Designing a minibinder against the MRH domain of human endoplasmic reticulum lectin 1

The target is the MRH domain of human endoplasmic reticulum lectin 1: SYCFRGGVGWWKYEFCYGKHVHQYHEDKDSGKTSVVVGTWNQEEHIEWAKKNTARAYHLQDDGTQTVRMVSHFYGNGDICDITDKPRQVTVKLKCKESDSPHAVTVYMLEPHSCQYILGVESPVICKI

The starting binder is: DNLDDLTEEELRARGAKVQRQTVWFDPKTGTYTATYEDGSTRELNPDEQRGVRAFRAQLVNRGALLARLQ

Backbone model:
Amino acid sequence: SYCFRGGVGWWKYEFCYGKHVHQYHEDKDSGKTSVVVGTWNQEEHIEWAKKNTARAYHLQDDGTQTVRMVSHFYGNGDICDITDKPRQVTVKLKCKESDSPHAVTVYMLEPHSCQYILGVESPVICKI
Amino acid sequence: DNLDDLTEEELRARGAKVQRQTVWFDPKTGTYTATYEDGSTRELNPDEQRGVRAFRAQLVNRGALLARLQ
Repeated sequence: SYCFRGGVGWWKYEFCYGKHVHQYHEDKDSGKTSVVVGTWNQEEHIEWAKKNTARAYHLQDDGTQTVRMVSHFYGNGDICDITDKPRQVTVKLKCKESDSPHAVTVYMLEPHSCQYILGVESPVICKI
Repeated sequence: DNLDDLTEEELRARGAKVQRQTVWFDPKTGTYTATYEDGSTRELNPDEQRGVRAFRAQLVNRGALLARLQ
């Protein structure tokens, strides 16, 4: 299994690198509810990247170290009843140095209805 | 459009709810520990340890997804 599982609220999330992003809720009485937030498709990502070429690598001035970021598009999620469009998520892989070289930070947010961002920060990303 | 350009801090200022979690290796225990936004911590169980190690290995695999998508 290559999945990161996180979240502390009603919705938990599962990020399987190069495969998908799901949100889920488990209830002992009602079972599991799962929503596909985005599915990896290399050709769709490449089409997205051509239209969004400024997102290859980003360097941020944080005053201490250069931070690199690469964005990947995961589309074709479950249809959103608010927008009538498939859910989607932009996965941001960010270089971030840490006192713990094995650390991985993941955050997930939904800035607009059914449009998500999933950030991954780790020193291991600085080596790519 | 410009959501990809906003920092986590700017997105929080717009009212976005952020579910942030850090998994890190504690050399004293020899295991991974999760730290949550409220500062609480939890030692990961063996299945979670294997999952995190495999996930990190995929991030380190610099040739598979990242290099071809520039």

All structures and outcomes here are computational predictions, and none comes from an assay.

The first variant, Q21M + G63L, scores about level with the start, which remains the running best. On the binder's first strand, Met21 gives up glutamine's hydrogen bond to the target's Gly7 backbone but keeps Phe4 and reaches Arg5. On its second helix, Leu63 meets target Val70, Leu93, Ile125 and Ile128, where glycine had no stable contact. The extra hydrophobic contact brings no net benefit.

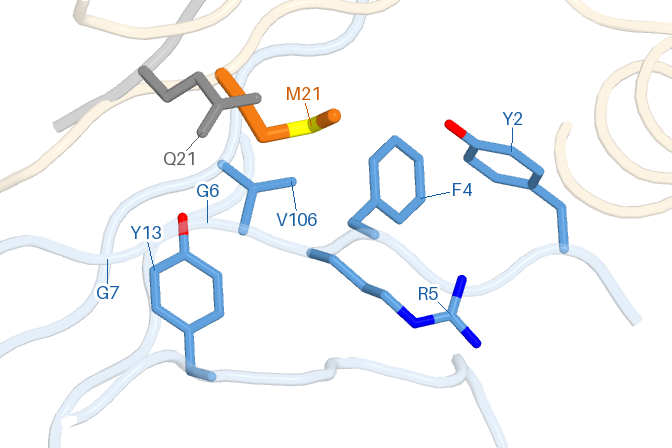
Q21M, with the old side chain gray, the new one orange, and target residues including Phe4, Arg5 and Gly7 blue. Only one of the repeated predictions is pictured each time, with dashes for its possible hydrogen bonds; the text follows the consensus of the predictions, so the two can differ.

L59R + L65N is disfavored by the calculation. Binder Leu59 lay against target Tyr17, whereas arginine makes only a backbone hydrogen bond there, and the binder shifts position. Binder residue 65 has no lasting contact either way, so the likelier cost is putting a charge where leucine covered an aromatic ring.

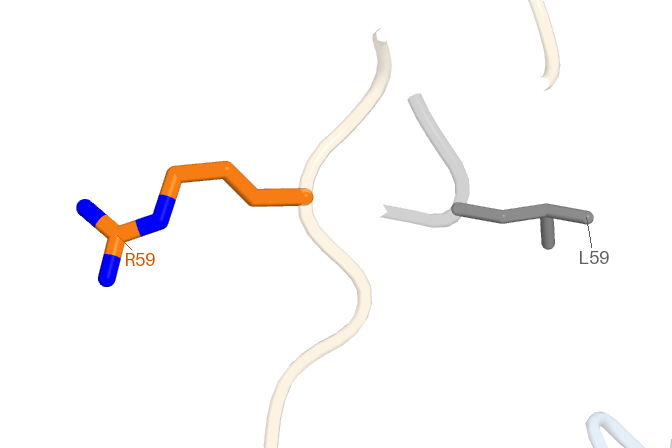
L59R, with the old binder overlaid on the new pose and no target residue near enough to draw.

V18L + L66Y makes no real difference to the prediction. Binder Leu18 touches target Tyr107 and Leu109, as valine did. Tyr66 keeps the target's His72, adds Trp40 and forms hydrogen bonds with Gln42 and His45, while binder Arg20 loses its salt bridge to target Glu121.

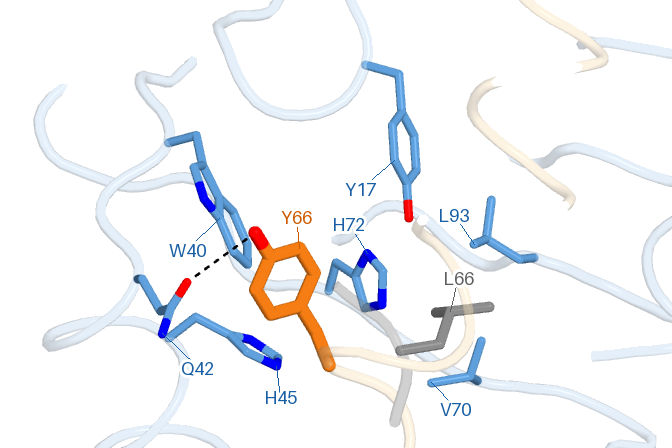
L66Y beside target Trp40, Gln42, His45 and His72.

G51I + A54W gives a predicted loss. In the binder's second helix, Ile51 newly reaches target Tyr2 and Cys3, and Trp54 takes alanine's place against Tyr2. Further along, Leu59 loses target Tyr17 and Arg56 loses its hydrogen bond to target His102. The added bulk may keep the helix from settling.

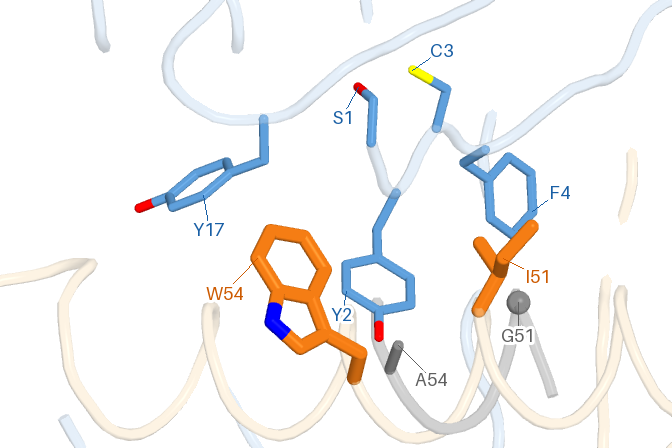
G51I + A54W near target Tyr2, Cys3 and Phe4.

K17I + R56L + L69T is probably inferior by the score. Binder residue 17 only grazes the target in either form. Leu56 touches target His102 and Val124 but cannot supply arginine's hydrogen bond to the His102 backbone, and Thr69 loses leucine's contacts with target Gln42 and Ile46. The pose moves, and either loss could contribute.

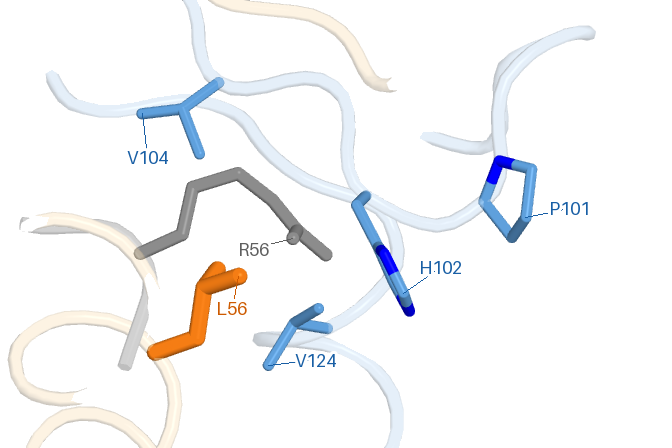
R56L among target Pro101, His102, Val104 and Val124.

D1E + Q19E is computed to be neutral. The binder's first residue goes from brushing target Arg55 to having no regular partner. Glu19 keeps glutamine's contact with target Gly7 and its main-chain pairing with Met108, adding a backbone hydrogen bond to Tyr13. That pairing needs no particular side chain, which may explain the tolerance.

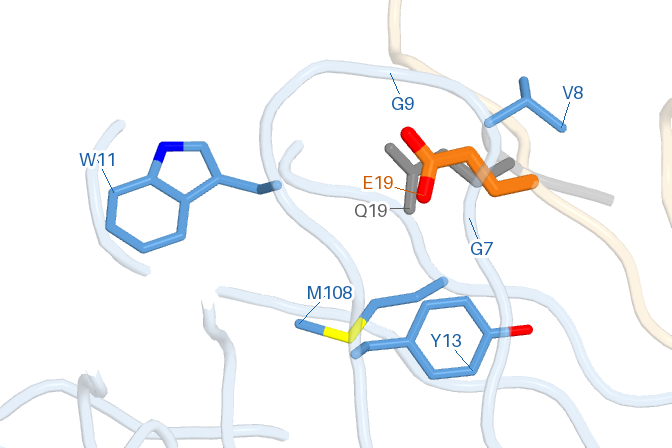
Q19E with target Gly7, Tyr13 and Met108.

E8Y + R56N + Q58V is computed to be unfavorable. Binder Tyr8 stays on target Tyr107 and removes a negative charge near Glu121, while Val58 still touches target Tyr17. The short Asn56, however, hardly reaches target His102 and Val104, and the binder repositions. This again suggests a need for arginine's reach, though neither variant isolates it.

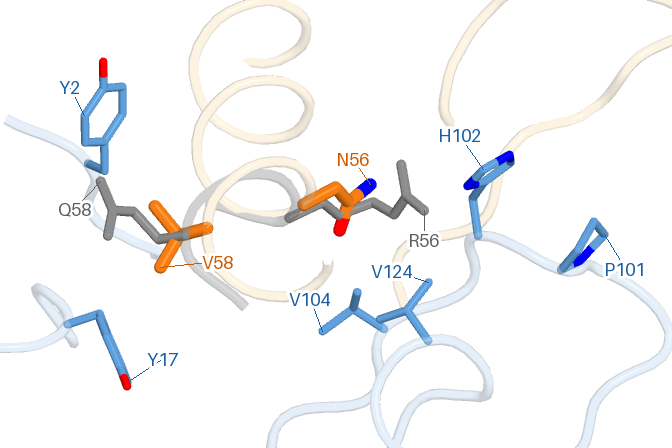
R56N + Q58V near target Tyr17, His102 and Val104.

D1Q + Q58N brings a predicted gain and becomes the running best. Binder Gln58 simply rested against target Tyr17. Asparagine, one methylene shorter, hydrogen bonds to that residue's backbone and touches Tyr2. Binder Gln1 has no stable partner, so the better-placed amide is the more plausible cause, although the mutations are only tested together.

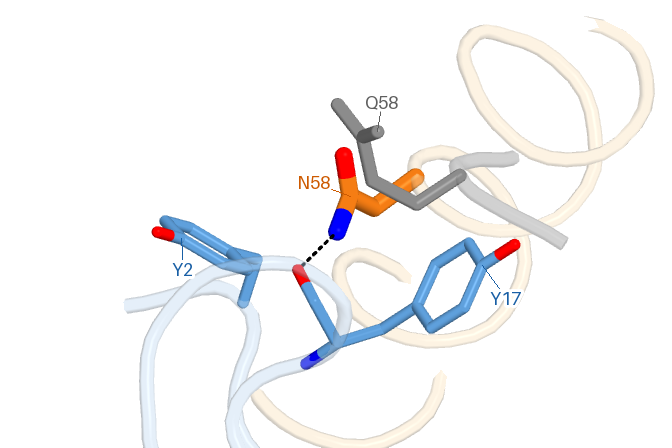
Q58N with target Tyr2 and Tyr17.

Against this new running best, R20Q + W24T is disfavored by the calculation. On the binder's first strand, Gln20 still lies across target Thr105 and Tyr107 but cannot form the salt bridge with Glu121. Thr24 keeps target Ala103 with a much smaller side chain. Lost charge pairing or lost surface could each be responsible.

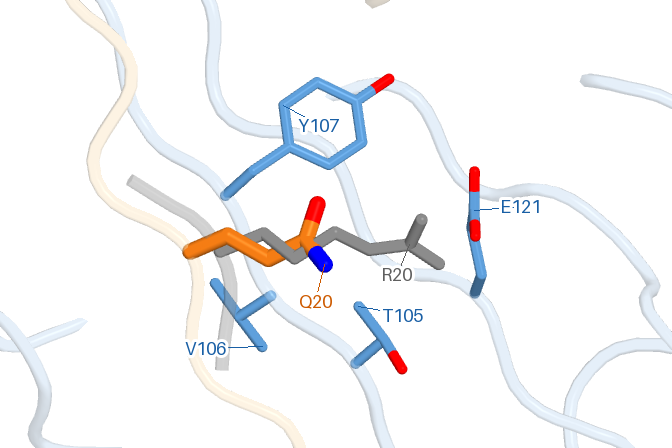
R20Q beside target Thr105, Tyr107 and Glu121.

V23M + R62I is inferior by the score. Binder Met23 retains valine's contacts with target Phe4 and Val104, and Ile62 settles against target Tyr17, which arginine only skimmed. Binder Phe55 loses target Tyr2 and Cys3, so the longer methionine may be crowding the patch they share.

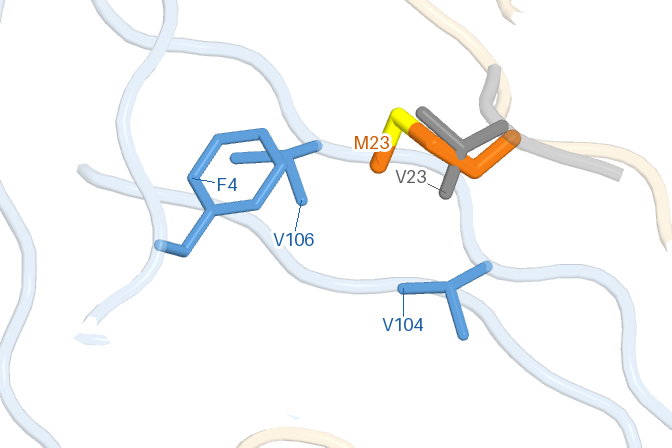
V23M against target Phe4, Val104 and Val106.

G63A + L66F leaves the prediction essentially unchanged and is not kept. The new methyl of binder Ala63 reaches target Ile128. Phe66 keeps target Tyr17 and the backbone hydrogen bond to His72, but leans on His72 in place of Trp40, which looks like an even exchange.

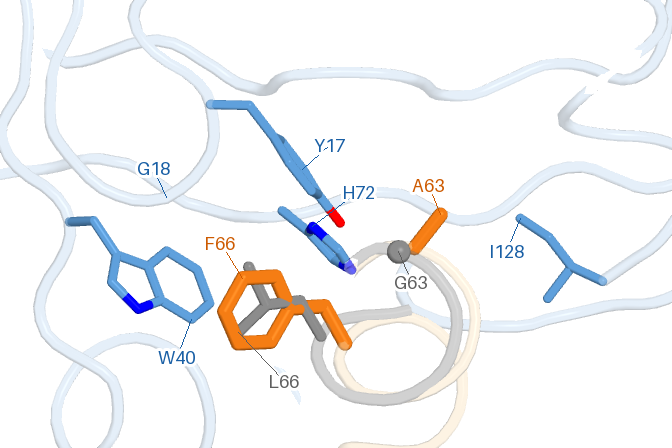
G63A + L66F near target Tyr17, Trp40, His72 and Ile128.

L3W + D4L + V23A is favored by the calculation, and all three mutations carry forward. In the binder's opening loop, Trp3 keeps target Pro111 and His112, extends to Gln115 and Ile117, and hydrogen bonds to His112, which leucine's side chain cannot do. Leu4 sacrifices aspartate's salt bridge to target Arg55 and hydrogen bond to Thr90, but still touches both and adds Ile117. Ala23 loses side-chain contact with target Phe4 and Val104 while preserving the main-chain pairing. Better nonpolar coverage by the loop is a reasonable explanation, but no single mutation can be credited.

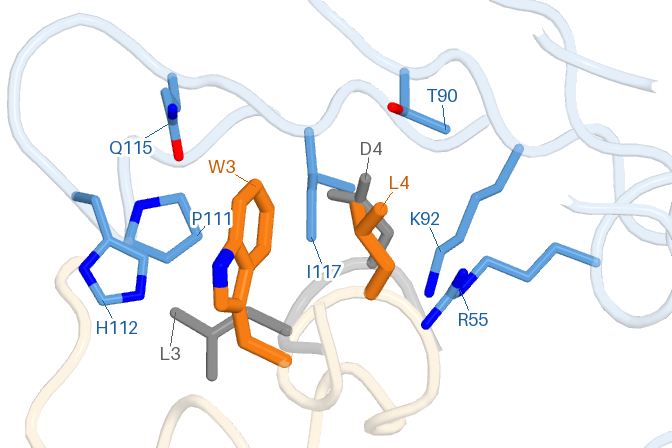
L3W + D4L with target Arg55, Thr90, Pro111, His112 and Ile117.

Q21M + L66Y yields a slight predicted gain and becomes the running best. Binder Met21 keeps target Phe4 and the pairing with Val106 but drops Gly6 and the Gly7 hydrogen bond. Tyr66 retains the backbone bond to target His72 while losing Tyr17 and Trp40. Binder Gln19 picks up hydrogen bonds to target Val8 and Tyr13. Both mutations appeared earlier in neutral variants, and the contacts do not clearly explain this small advantage.

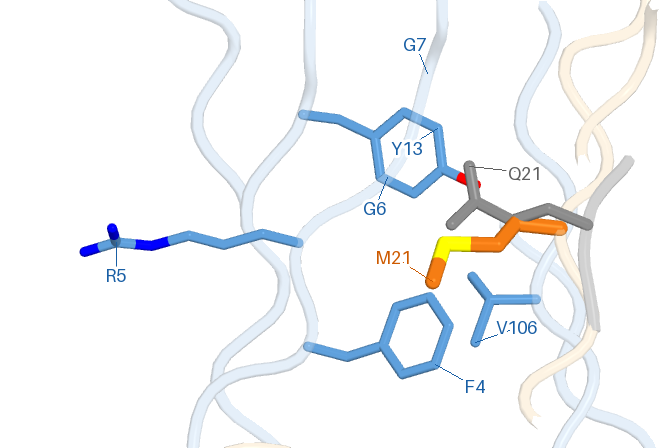
Q21M beside target Phe4, Gly6, Gly7 and Val106.

V60I + G63L ties with the running best in the calculation and is set aside. Binder Ile60 touches target Val124 just as valine did, and Leu63 adds target Ile125 and Ile128. Once more, a variant that fills the space beside binder Gly63 earns nothing overall.

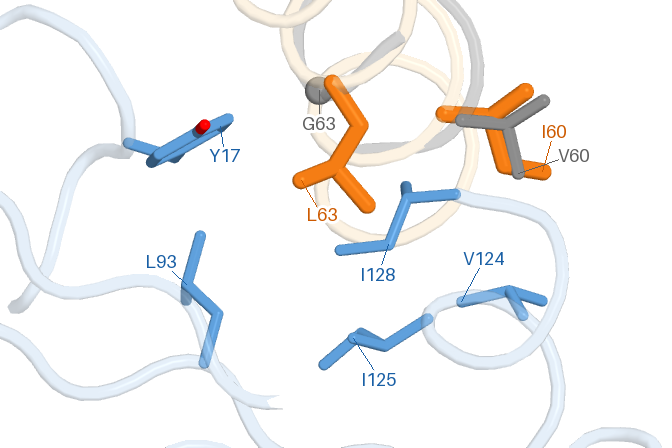
V60I + G63L near target Val124, Ile125 and Ile128.

T7S + L11F produces no appreciable predicted change. Binder residue 7 stays clear of the interface. In the first helix, Phe11 extends leucine's contact with target Leu109 to Pro111 and Ile117, so this nonpolar surface seems to accept a ring without needing one.

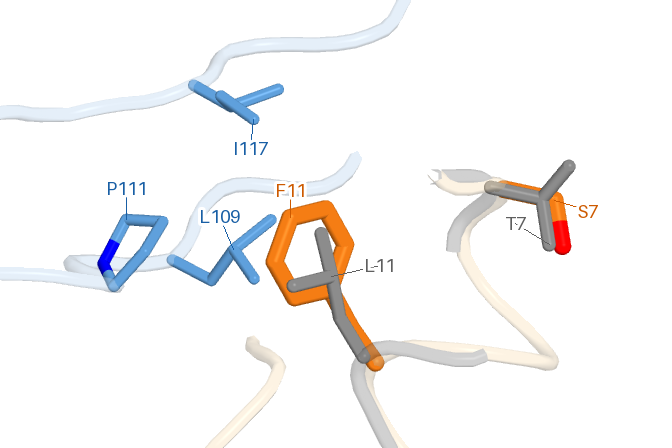
T7S + L11F with target Leu109, Pro111 and Ile117.

W3F + W24L + T35E comes out as a predicted loss. Binder Phe3 still covers target Pro111 and His112 but lacks the indole NH, and the hydrogen bond to His112 disappears. Leu24 scarcely reaches target Ser100 and Ala103, where tryptophan rested, and residue 35 has no target partner before or after. Losing either tryptophan could account for the result.

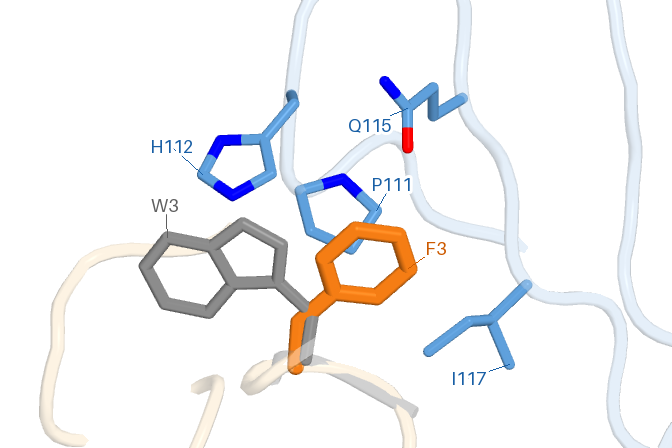
W3F against target Pro111, His112, Gln115 and Ile117.

E8I + R20L is slightly inferior by the score. Binder Ile8 keeps target Tyr107 and touches Glu121 without glutamate's repulsion. Leu20 keeps target Thr105 and Tyr107, shedding both the salt bridge to Glu121 and a like-charge approach to Lys96. Relief of those repulsions may partly offset the lost ion pair.

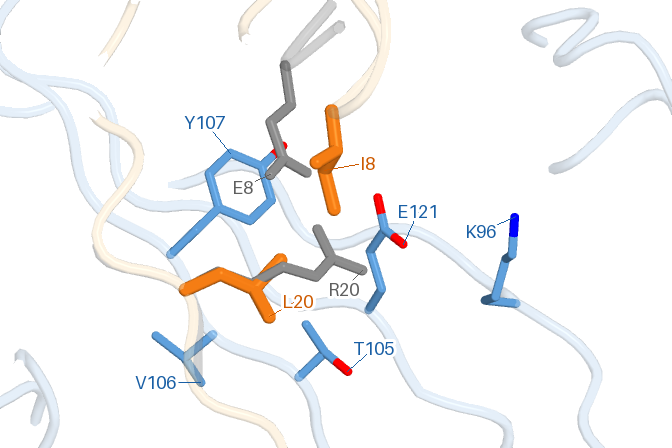
E8I + R20L among target Lys96, Thr105, Tyr107 and Glu121.

For E8L + Q70F, the calculation shows no preference, so the running best stands. Binder Leu8 stays on target Tyr107, and the terminal Phe70 adds target Ala49 and Ala56 to glutamine's contact with Tyr57. Binder Arg20 loses its salt bridge here too, suggesting that this bond can be spared or compensated.

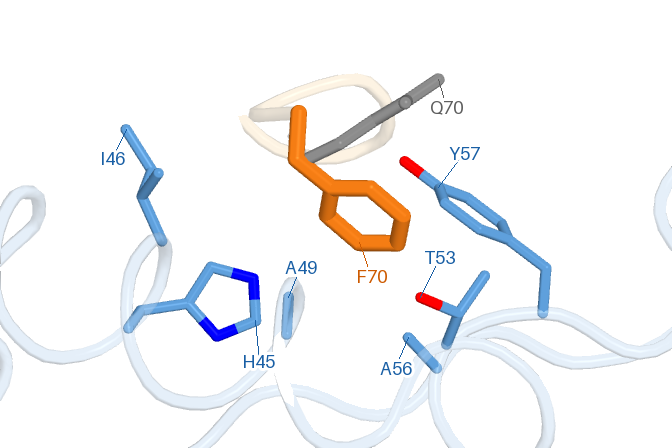
Q70F near target Ala49, Ala56 and Tyr57.

Q19Y + G51Y + Q70M is computed to be strongly unfavorable. Binder Tyr19 keeps the pairing with target Met108 but trades hydrogen bonds with Val8 and Tyr13 for one to Gly7, spreading over that loop. Tyr51 presses against target Ser1 and hydrogen bonds to Arg5, where glycine made only glancing contact with the N-terminus. Met70 stays on target Tyr57. The contacts alone do not explain so large a loss, though bulk at binder position 51 is again a suspect.

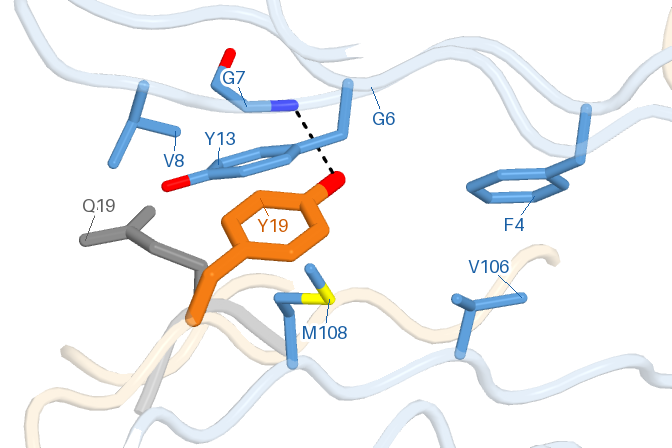
Q19Y beside target Gly6, Gly7, Val8, Tyr13 and Met108.

The best design overall carries D1Q + L3W + D4L + Q21M + V23A + Q58N + L66Y and is far superior to the start by the score, with a confidently predicted interface.

Its sequence is: QNWLDLTEEELRARGAKVQRMTAWFDPKTGTYTATYEDGSTRELNPDEQRGVRAFRANLVNRGALYARLQ

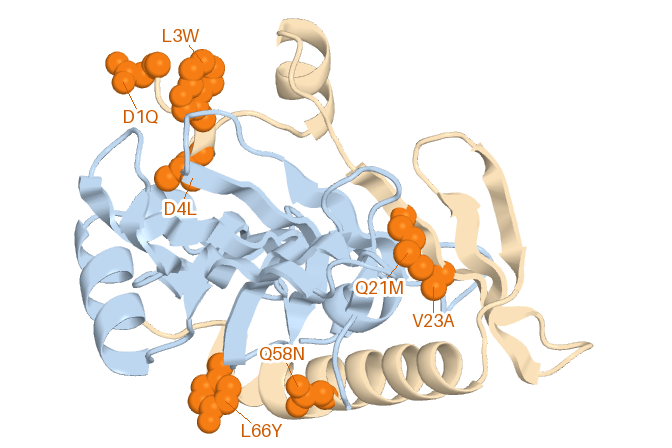
The final complex, with the target pale blue, the binder pale orange and side chains that differ from the start as orange spheres.

The predictions favor a binder whose first strand pairs through positions 19, 21 and 23 with the backbone of target Met108, Val106 and Val104. On that strand they favor a small residue at 23, and apparently Arg20 near target Glu121 and Trp24 over target Ala103. In the opening loop they favor Trp3, an aromatic that can hydrogen bond to target His112, alongside a nonpolar Leu4 reaching target Ile117.

On the binder's second helix, Phe55, never mutated, sits in the modelled hydrophobic patch around target Phe4, Phe15 and Tyr17. Its favored neighbors are a long hydrogen-bonding Arg56 at target His102, a short amide at 58 for the target's Tyr17 backbone, and a hydrophobic Leu59 against that same tyrosine.

Because mutations always come in groups, these preferences are inferences. Extra bulk at binder positions 11, 60 and 63 brings no evident predicted benefit. The predictions argue against large residues at 51, a longer side chain at 23, a charge at 59, and replacing Trp3, Arg20, Trp24 or Arg56 with something smaller.